The target is a putative restriction endonuclease domain-containing protein from Anoxybacillus thermarum. Its binding site combines an exposed strand edge with a largely hydrophobic surface between a helix and a sheet.

Target sequence: MAPPPTPKHQQVVMLLSAEFVAHLRGKTCRVFVSPIDVCFSNDEWVQLDIVIVCDSNKISDDRIIGPPDIIVEVLSPSTAKKDRLIKYRRYEQAGVHEYWIVDPVHEYVEVHVLTDGVYQLLWYVF

Starting design, a 64-residue minibinder: RRRRERRVVLNPNVKSIFDKDPEFPASIVFVLLLFFRGDDDDDDDDEEEALRLALEFLRRYENR

Predicted starting complex, target first:
Amino acid sequence: MAPPPTPKHQQVVMLLSAEFVAHLRGKTCRVFVSPIDVCFSNDEWVQLDIVIVCDSNKISDDRIIGPPDIIVEVLSPSTAKKDRLIKYRRYEQAGVHEYWIVDPVHEYVEVHVLTDGVYQLLWYVF
Amino acid sequence: RRRRERRVVLNPNVKSIFDKDPEFPASIVFVLLLFFRGDDDDDDDDEEEALRLALEFLRRYENR
């Protein structure tokens, strides 16, 4: 079991989620925050910090089924960085349209967008 | 030390879900930059820089 998130991590998740909720009010996309199970396949599910799902058919009673439209991951000290490339490729291959990486410790943000099957960096702040 | 020059980079050729609402990604930039600086001090220069960067981002995003 992963250690619980730090207050700083929680604050960033809350700030970002509030912006997404406000922006998506009255629109078809829904915002979900951890803990929530996201199943990329029958045998593979993960928990993510923030996900945006625009296809209501992917929203079941107890989990998200299939790739979300946007994944936002807020890095924490307990999150091993060894697998960032693996996650990047996993989401790319699964068809997740946008992958946002926010690192509160190193104070940067990266937004990657799927274009013709590959992620391209749309914008970043450092 | 927090006080280093911040940069915002935007790729004009990449399309996003939010292309028709550029104020949203700009608000994200602003909120995060404020949060990054707000933990340590309330230096007016840092707040002005966050706003300047977010407004420049917005201008660039709108002109894609």

The binder pairs a strand with target residues L122 to F126, runs through a loop and lays its first helix across the site, with a second helix alongside. All structures and outcomes here come from computation, not experiment. Each variant is compared with the reference, the best design so far, and its substitutions are kept only where stated.

## Position 32

What does L32Y do in the binder's first helix?

The variant is predicted to bind worse. Leucine nestles against target L16, V102 and V109. Tyrosine gains hydrogen bonds to the backbone of target D103 and Y108 but leaves L16, suggesting that the longer ring fits this hydrophobic spot less well.

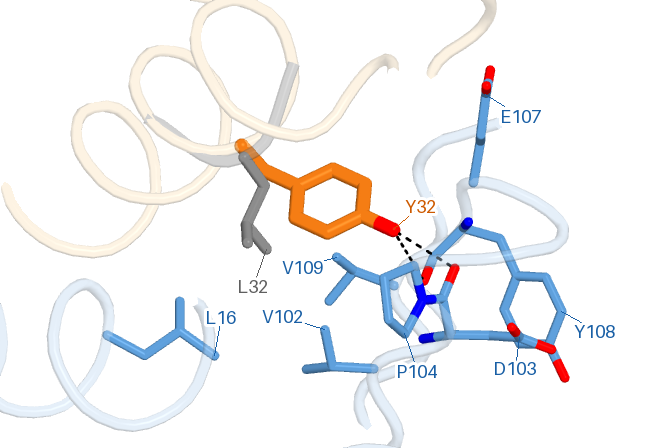
L32Y near target L16, V102 and V109, with the old side chain gray, the new one orange and target residues blue. Each close-up shows one of several predicted models, with close polar atoms joined by dashes; some don't hold up in repeat predictions, and the text doesn't count them.

## Position 21

How does the loop substitution D21G fare?

It is predicted to bind worse. Aspartate makes a hydrogen bond with target H23 and a salt bridge with K27. Glycine offers neither and may also loosen the loop.

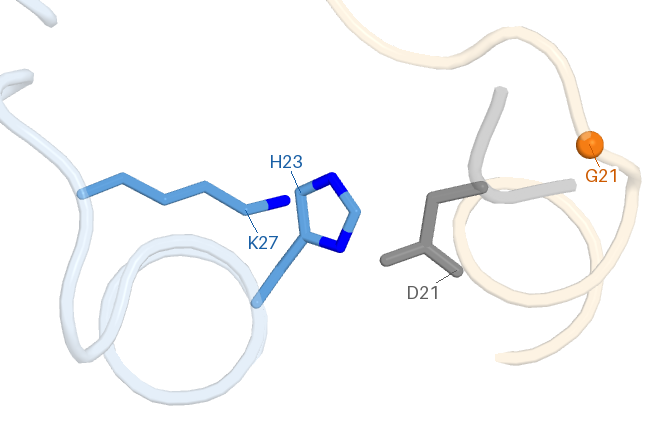
D21G beside target H23 and K27.

## Position 16

What about S16N, in the same loop?

Predicted binding stays about the same. Asparagine keeps serine's hydrogen bond to target E98 and adds packing against E98, V113 and L122. Neighbouring binder residues I17 and F18 lose contacts, which may cancel the gain.

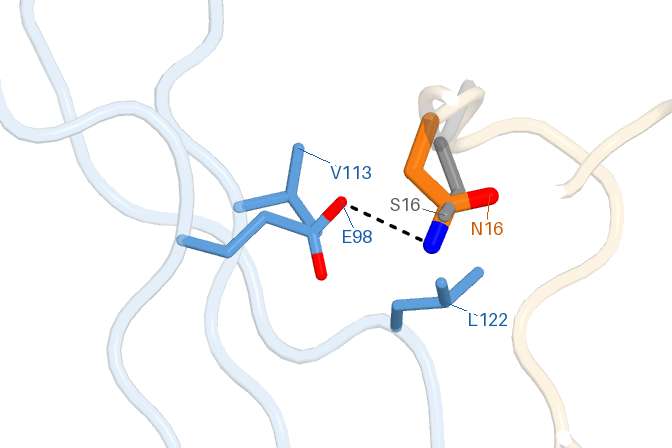
S16N with target E98, V113 and L122.

## Position 57

What follows from F57G in the second helix?

This variant is predicted to bind far worse. Phenylalanine rests against target W123, while glycine makes no lasting contact. Losing the ring probably matters, and glycine may destabilize the helix too.

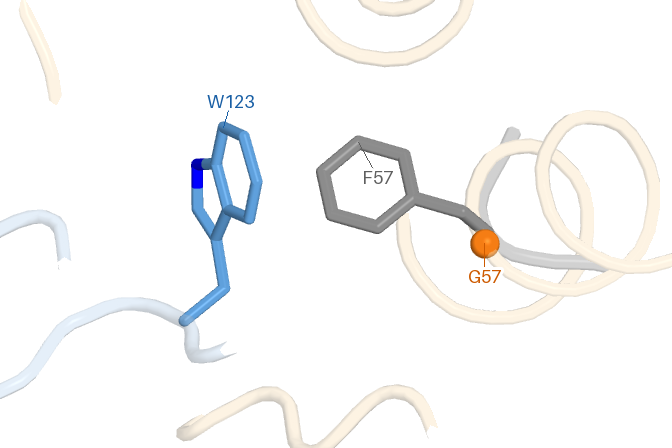
F57G next to target W123.

## Position 24

How does the first helix respond to F24D?

The design is predicted to bind far worse. Phenylalanine lies against target E19, F20 and H23. The variant cannot be placed reliably, so its contacts are unknown, but a negative charge near target E19 is plausibly unfavorable.

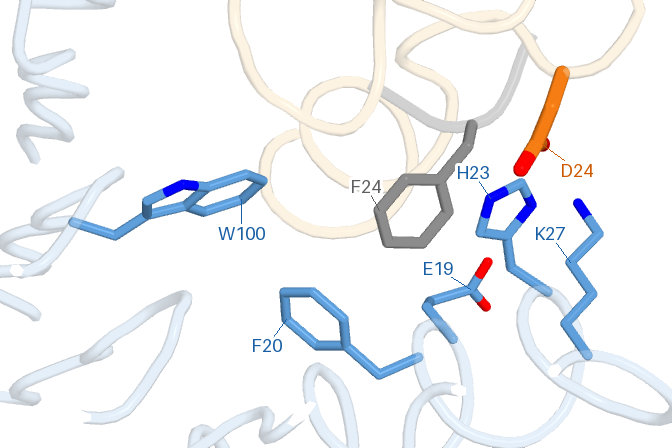
F24D laid onto the reference's pose, near target E19, F20 and H23.

## Positions 9 and 24

What happens with V9F+F24S, in the strand and first helix?

The pair is predicted to bind far worse. Binder F9 keeps the backbone bond to target Y124 and also reaches L121. Serine hydrogen-bonds to target H23 but gives up the ring's packing on E19 and F20. That loss is a likely cause, though neither substitution is isolated.

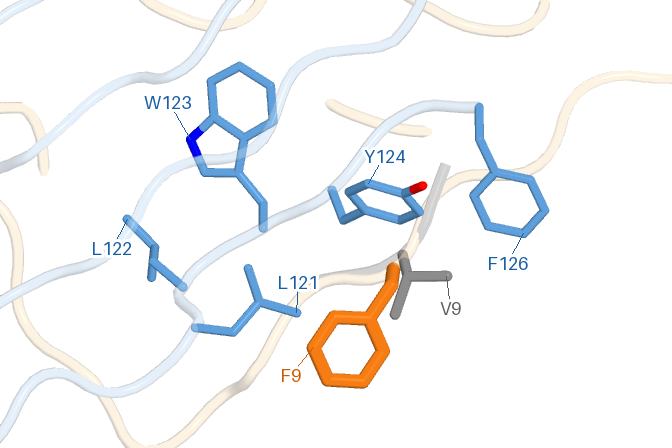
V9F near target L121, Y124 and F126.

## Positions 9 and 57

Does V9I+F57H change anything?

Binding is predicted to be about the same. Isoleucine keeps valine's hold on target Y124 and adds F126, while histidine, another flat ring, still meets target W123. Both could be neutral, or their effects could offset each other.

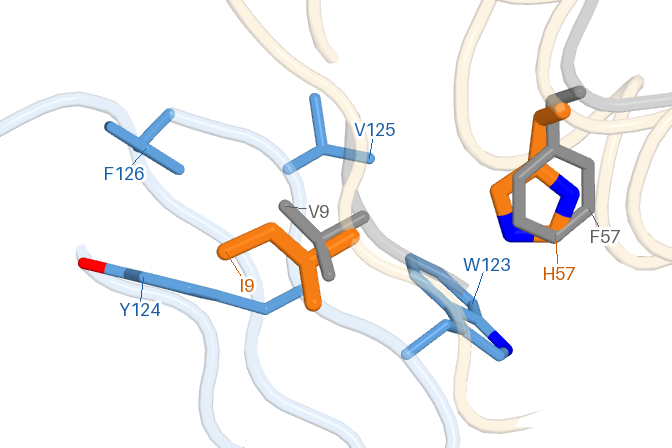
V9I+F57H with target W123, Y124 and F126.

## Position 5

What does the charge reversal E5K do?

It leaves predicted binding essentially unchanged. Glutamate and lysine alike only graze target F126 from the loop before the strand, so charge here seems to matter little.

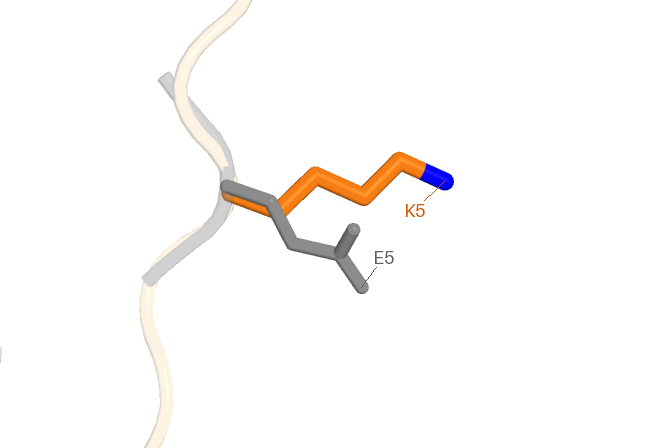
E5K, with no target residue near enough to draw.

## Position 18

How does F18W, a larger ring in the loop, compare?

It is predicted to bind about as well. Tryptophan retains phenylalanine's contacts with target F20, H23, I70 and W100, adding L24 and a hydrogen bond to E98. Binder I17 loses its own bond to target E98 and its contact with I70, perhaps an even trade.

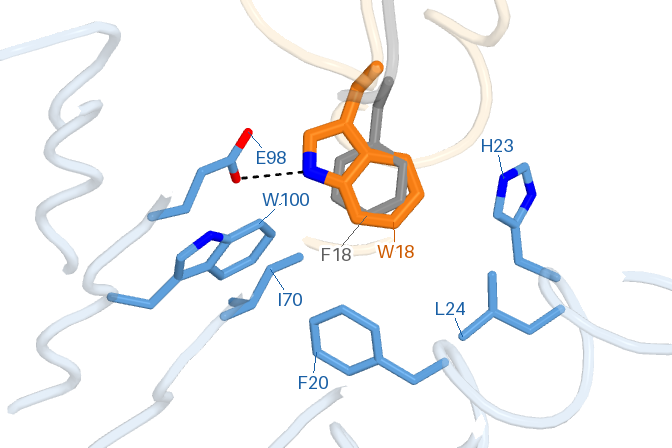
F18W among target F20, H23, I70, E98 and W100.

## Position 28

What is the effect of I28A in the first helix?

The variant is predicted to bind worse. Isoleucine spans target L16, E19 and W100, whereas alanine reaches only W100 and probably leaves a gap.

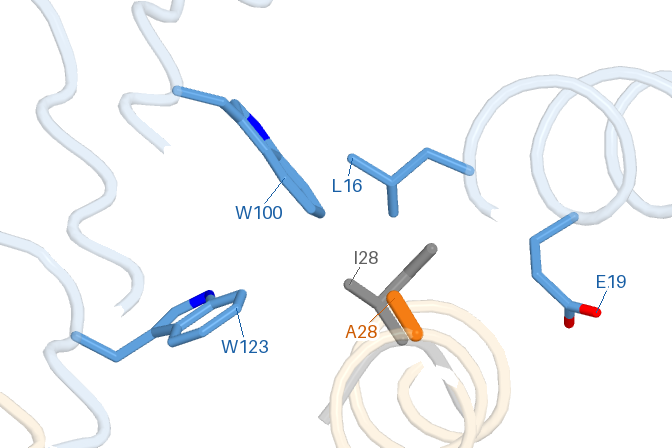
I28A facing target L16, E19 and W100.

## Positions 9 and 18

Where does V9S+F18Y lead?

It gives a design predicted to bind worse. Serine preserves the contacts with target Y124, although it generally favors strands less than valine. Tyrosine hydrogen-bonds to target E98 and W123 but abandons F20, H23 and I70. Either substitution could be responsible.

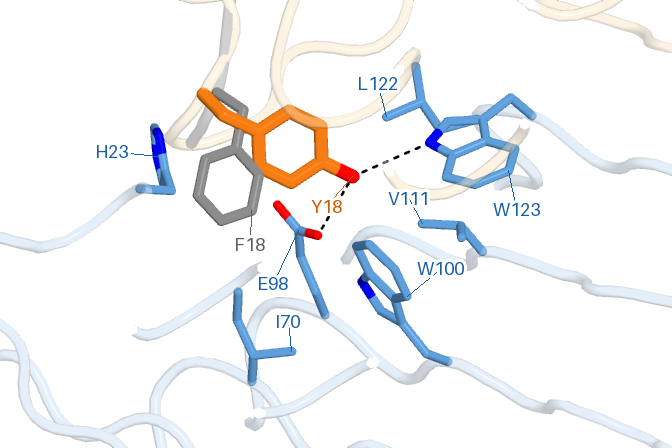
F18Y near target E98, W100 and W123.

## Position 6

What does R6F do, just before the strand?

It is predicted to bind better and becomes the reference. Arginine's salt bridge and hydrogen bond with target E107 give way to ring packing against E107 and F126. Binder R4 now bonds to the backbone of target H106 and E107, so the design may gain packing while retaining a polar anchor.

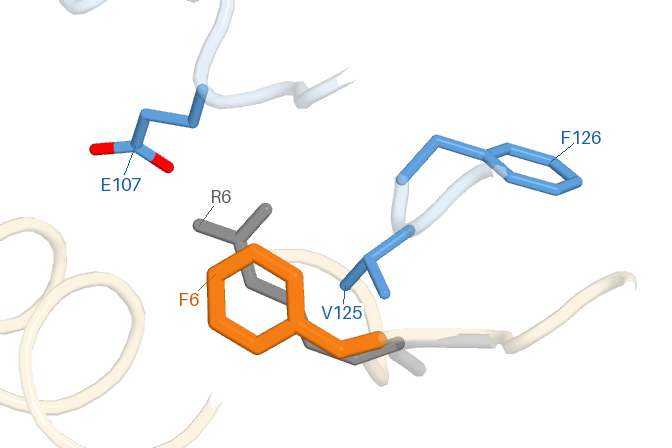
R6F beside target E107, V125 and F126.

## Positions 18 and 28

How does F18W+I28G fare on this new reference?

The combination is predicted to bind far worse. Tryptophan gains target L24 and E98 but loses F20 and W100, and glycine drops all of isoleucine's contacts. Since F18W alone was neutral earlier and I28A was harmful, glycine is the likelier cause.

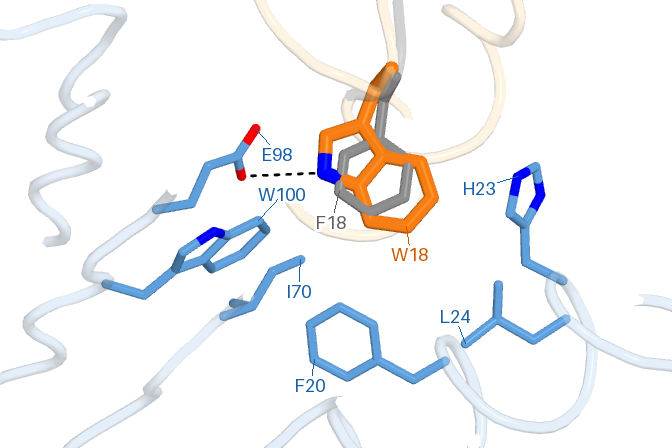
F18W in the double variant, near target H23, L24, I70 and E98.

## Positions 9 and 17

What comes of V9I+I17M, in the strand and loop?

This variant is predicted to bind better, and both substitutions join R6F in the reference. Binder I9 adds packing on target Y124 and F126 to the existing backbone bond. Methionine keeps target I70 and the hydrogen bond to E98, but no longer presses against H97 or E98. The added strand packing may help, though the credit cannot be divided.

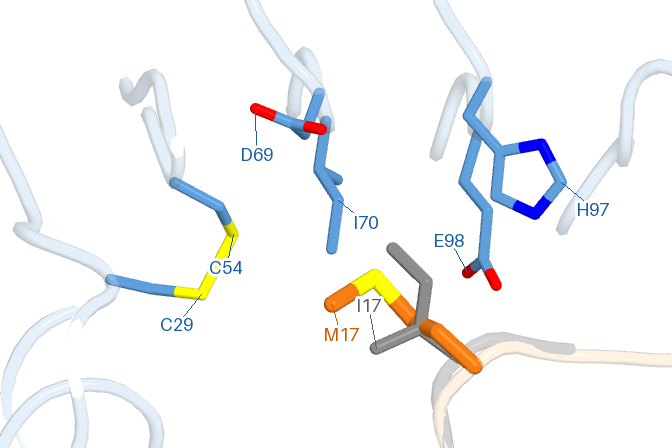
I17M near target I70, H97 and E98.

## Positions 10 and 62

And L10V+E62R, in the strand and second helix?

Predicted binding holds roughly level. Leucine leans on target W123, whereas the shorter valine only brushes it and L122. Binder Y61 now meets that tryptophan, possibly compensating. Position 62 has no lasting target contact with either charge.

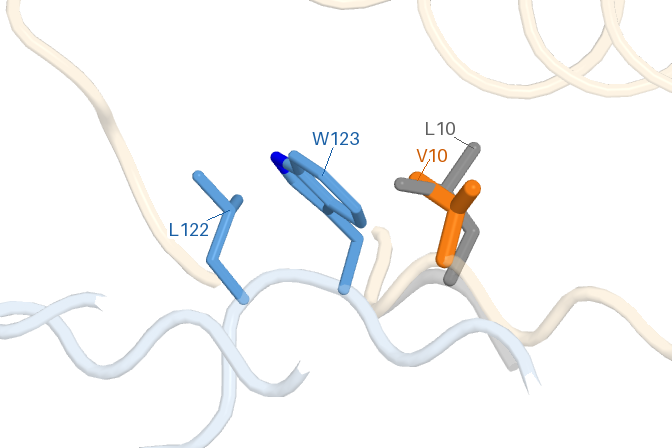
L10V beside target L122 and W123.

## Position 57 again

What does adding a hydroxyl through F57Y do?

The design is predicted to bind far worse. Tyrosine sits against target W123 just as phenylalanine does, and changes elsewhere are modest, so the contacts do not explain the large drop.

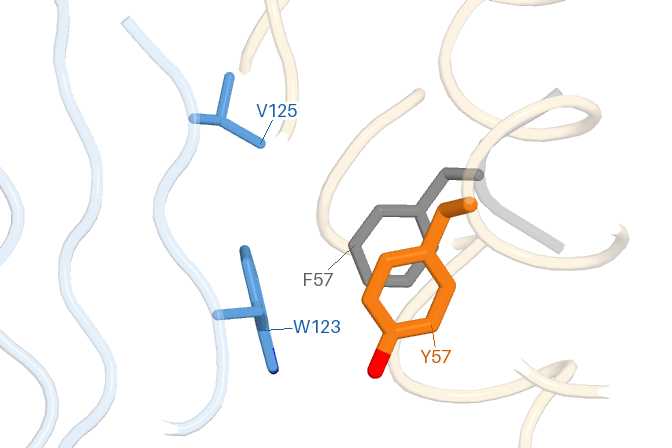
F57Y with target W123 and V125.

## Positions 11 and 31

How does N11R+V31K, in the strand and first helix, turn out?

It is predicted to bind far worse. Arginine keeps the backbone pairing with target L122 and swaps a hydrogen bond to L121 for one to Q120. Lysine trades valine's packing on target L15 and E19 for a salt bridge with E19. This variant alone cannot separate the two effects.

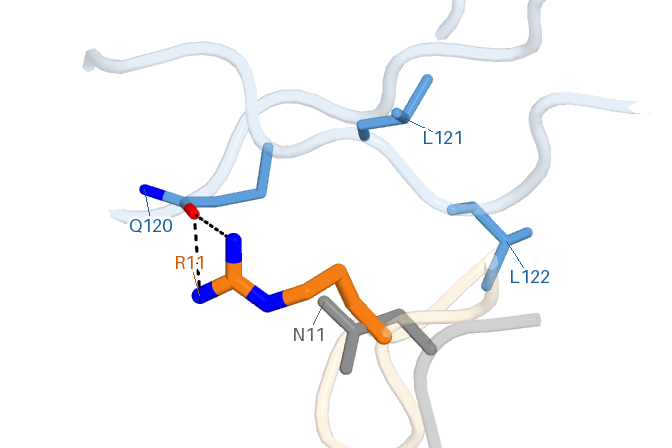
N11R in the double variant, near target Q120, L121 and L122.

## Position 11

What does N11R do alone?

Predicted binding is about unchanged. Arginine loses asparagine's hydrogen bond to target L121 but lies against it, and the backbone pairing with L122 persists. That pairing may matter more than the side chain.

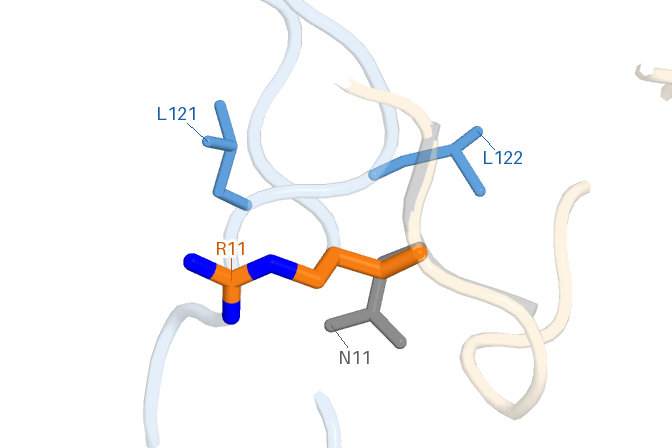
N11R with target L121 and L122.

## Position 31

And V31K alone?

It is predicted to bind far worse, enough to account for the pair's result. Lysine still touches target L15 and forms a salt bridge with E19, but binder R4 and F6 lose contacts some distance away. A long, charged side chain replacing compact valine may shift how the binder sits.

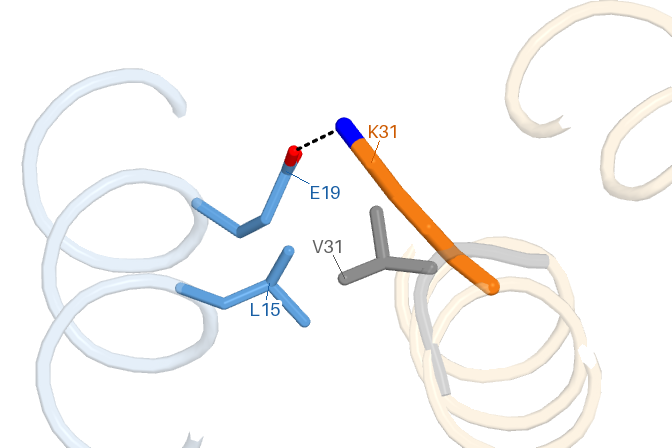
V31K facing target L15 and E19.

## What the target wants

The best design carries R6F+V9I+I17M and is predicted to bind far better than the start, with a confidently modelled interface.

Final sequence: RRRREFRVILNPNVKSMFDKDPEFPASIVFVLLLFFRGDDDDDDDDEEEALRLALEFLRRYENR

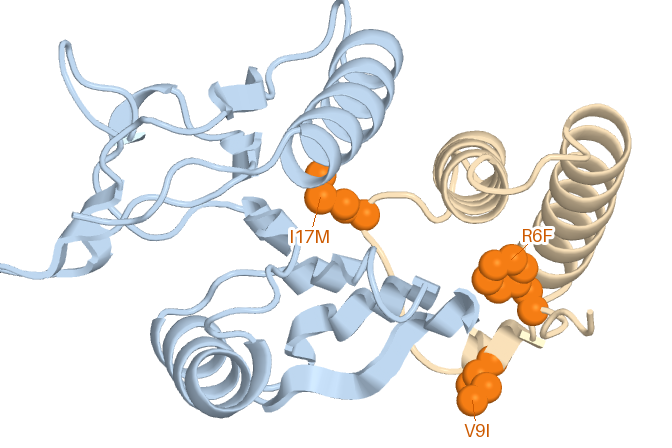
The final complex, with the target pale blue, the binder pale orange and the side chains changed by R6F+V9I+I17M as orange spheres.

The predictions favor a binder strand whose positions 7, 9 and 11 pair with the backbone of target F126, Y124 and L122. They favor phenylalanine at binder position 6, and I9 together with M17. Across the hydrophobic surface, they favor aromatic rings at binder positions 18 and 24 and aliphatic side chains at 28, 31 and 32, with an aspartate at 21 beside target H23 and K27. Binder position 57 suits phenylalanine against target W123. Histidine is tolerated there alongside V9I, but glycine and tyrosine fare badly.

The predictions argue against shrinking the side chains at binder positions 24 and 28, putting tyrosine at 32 or placing lysine at 31. New hydrogen bonds or salt bridges do not rescue these hydrophobic positions, while binder positions 5, 11 and 16 leave more room for change.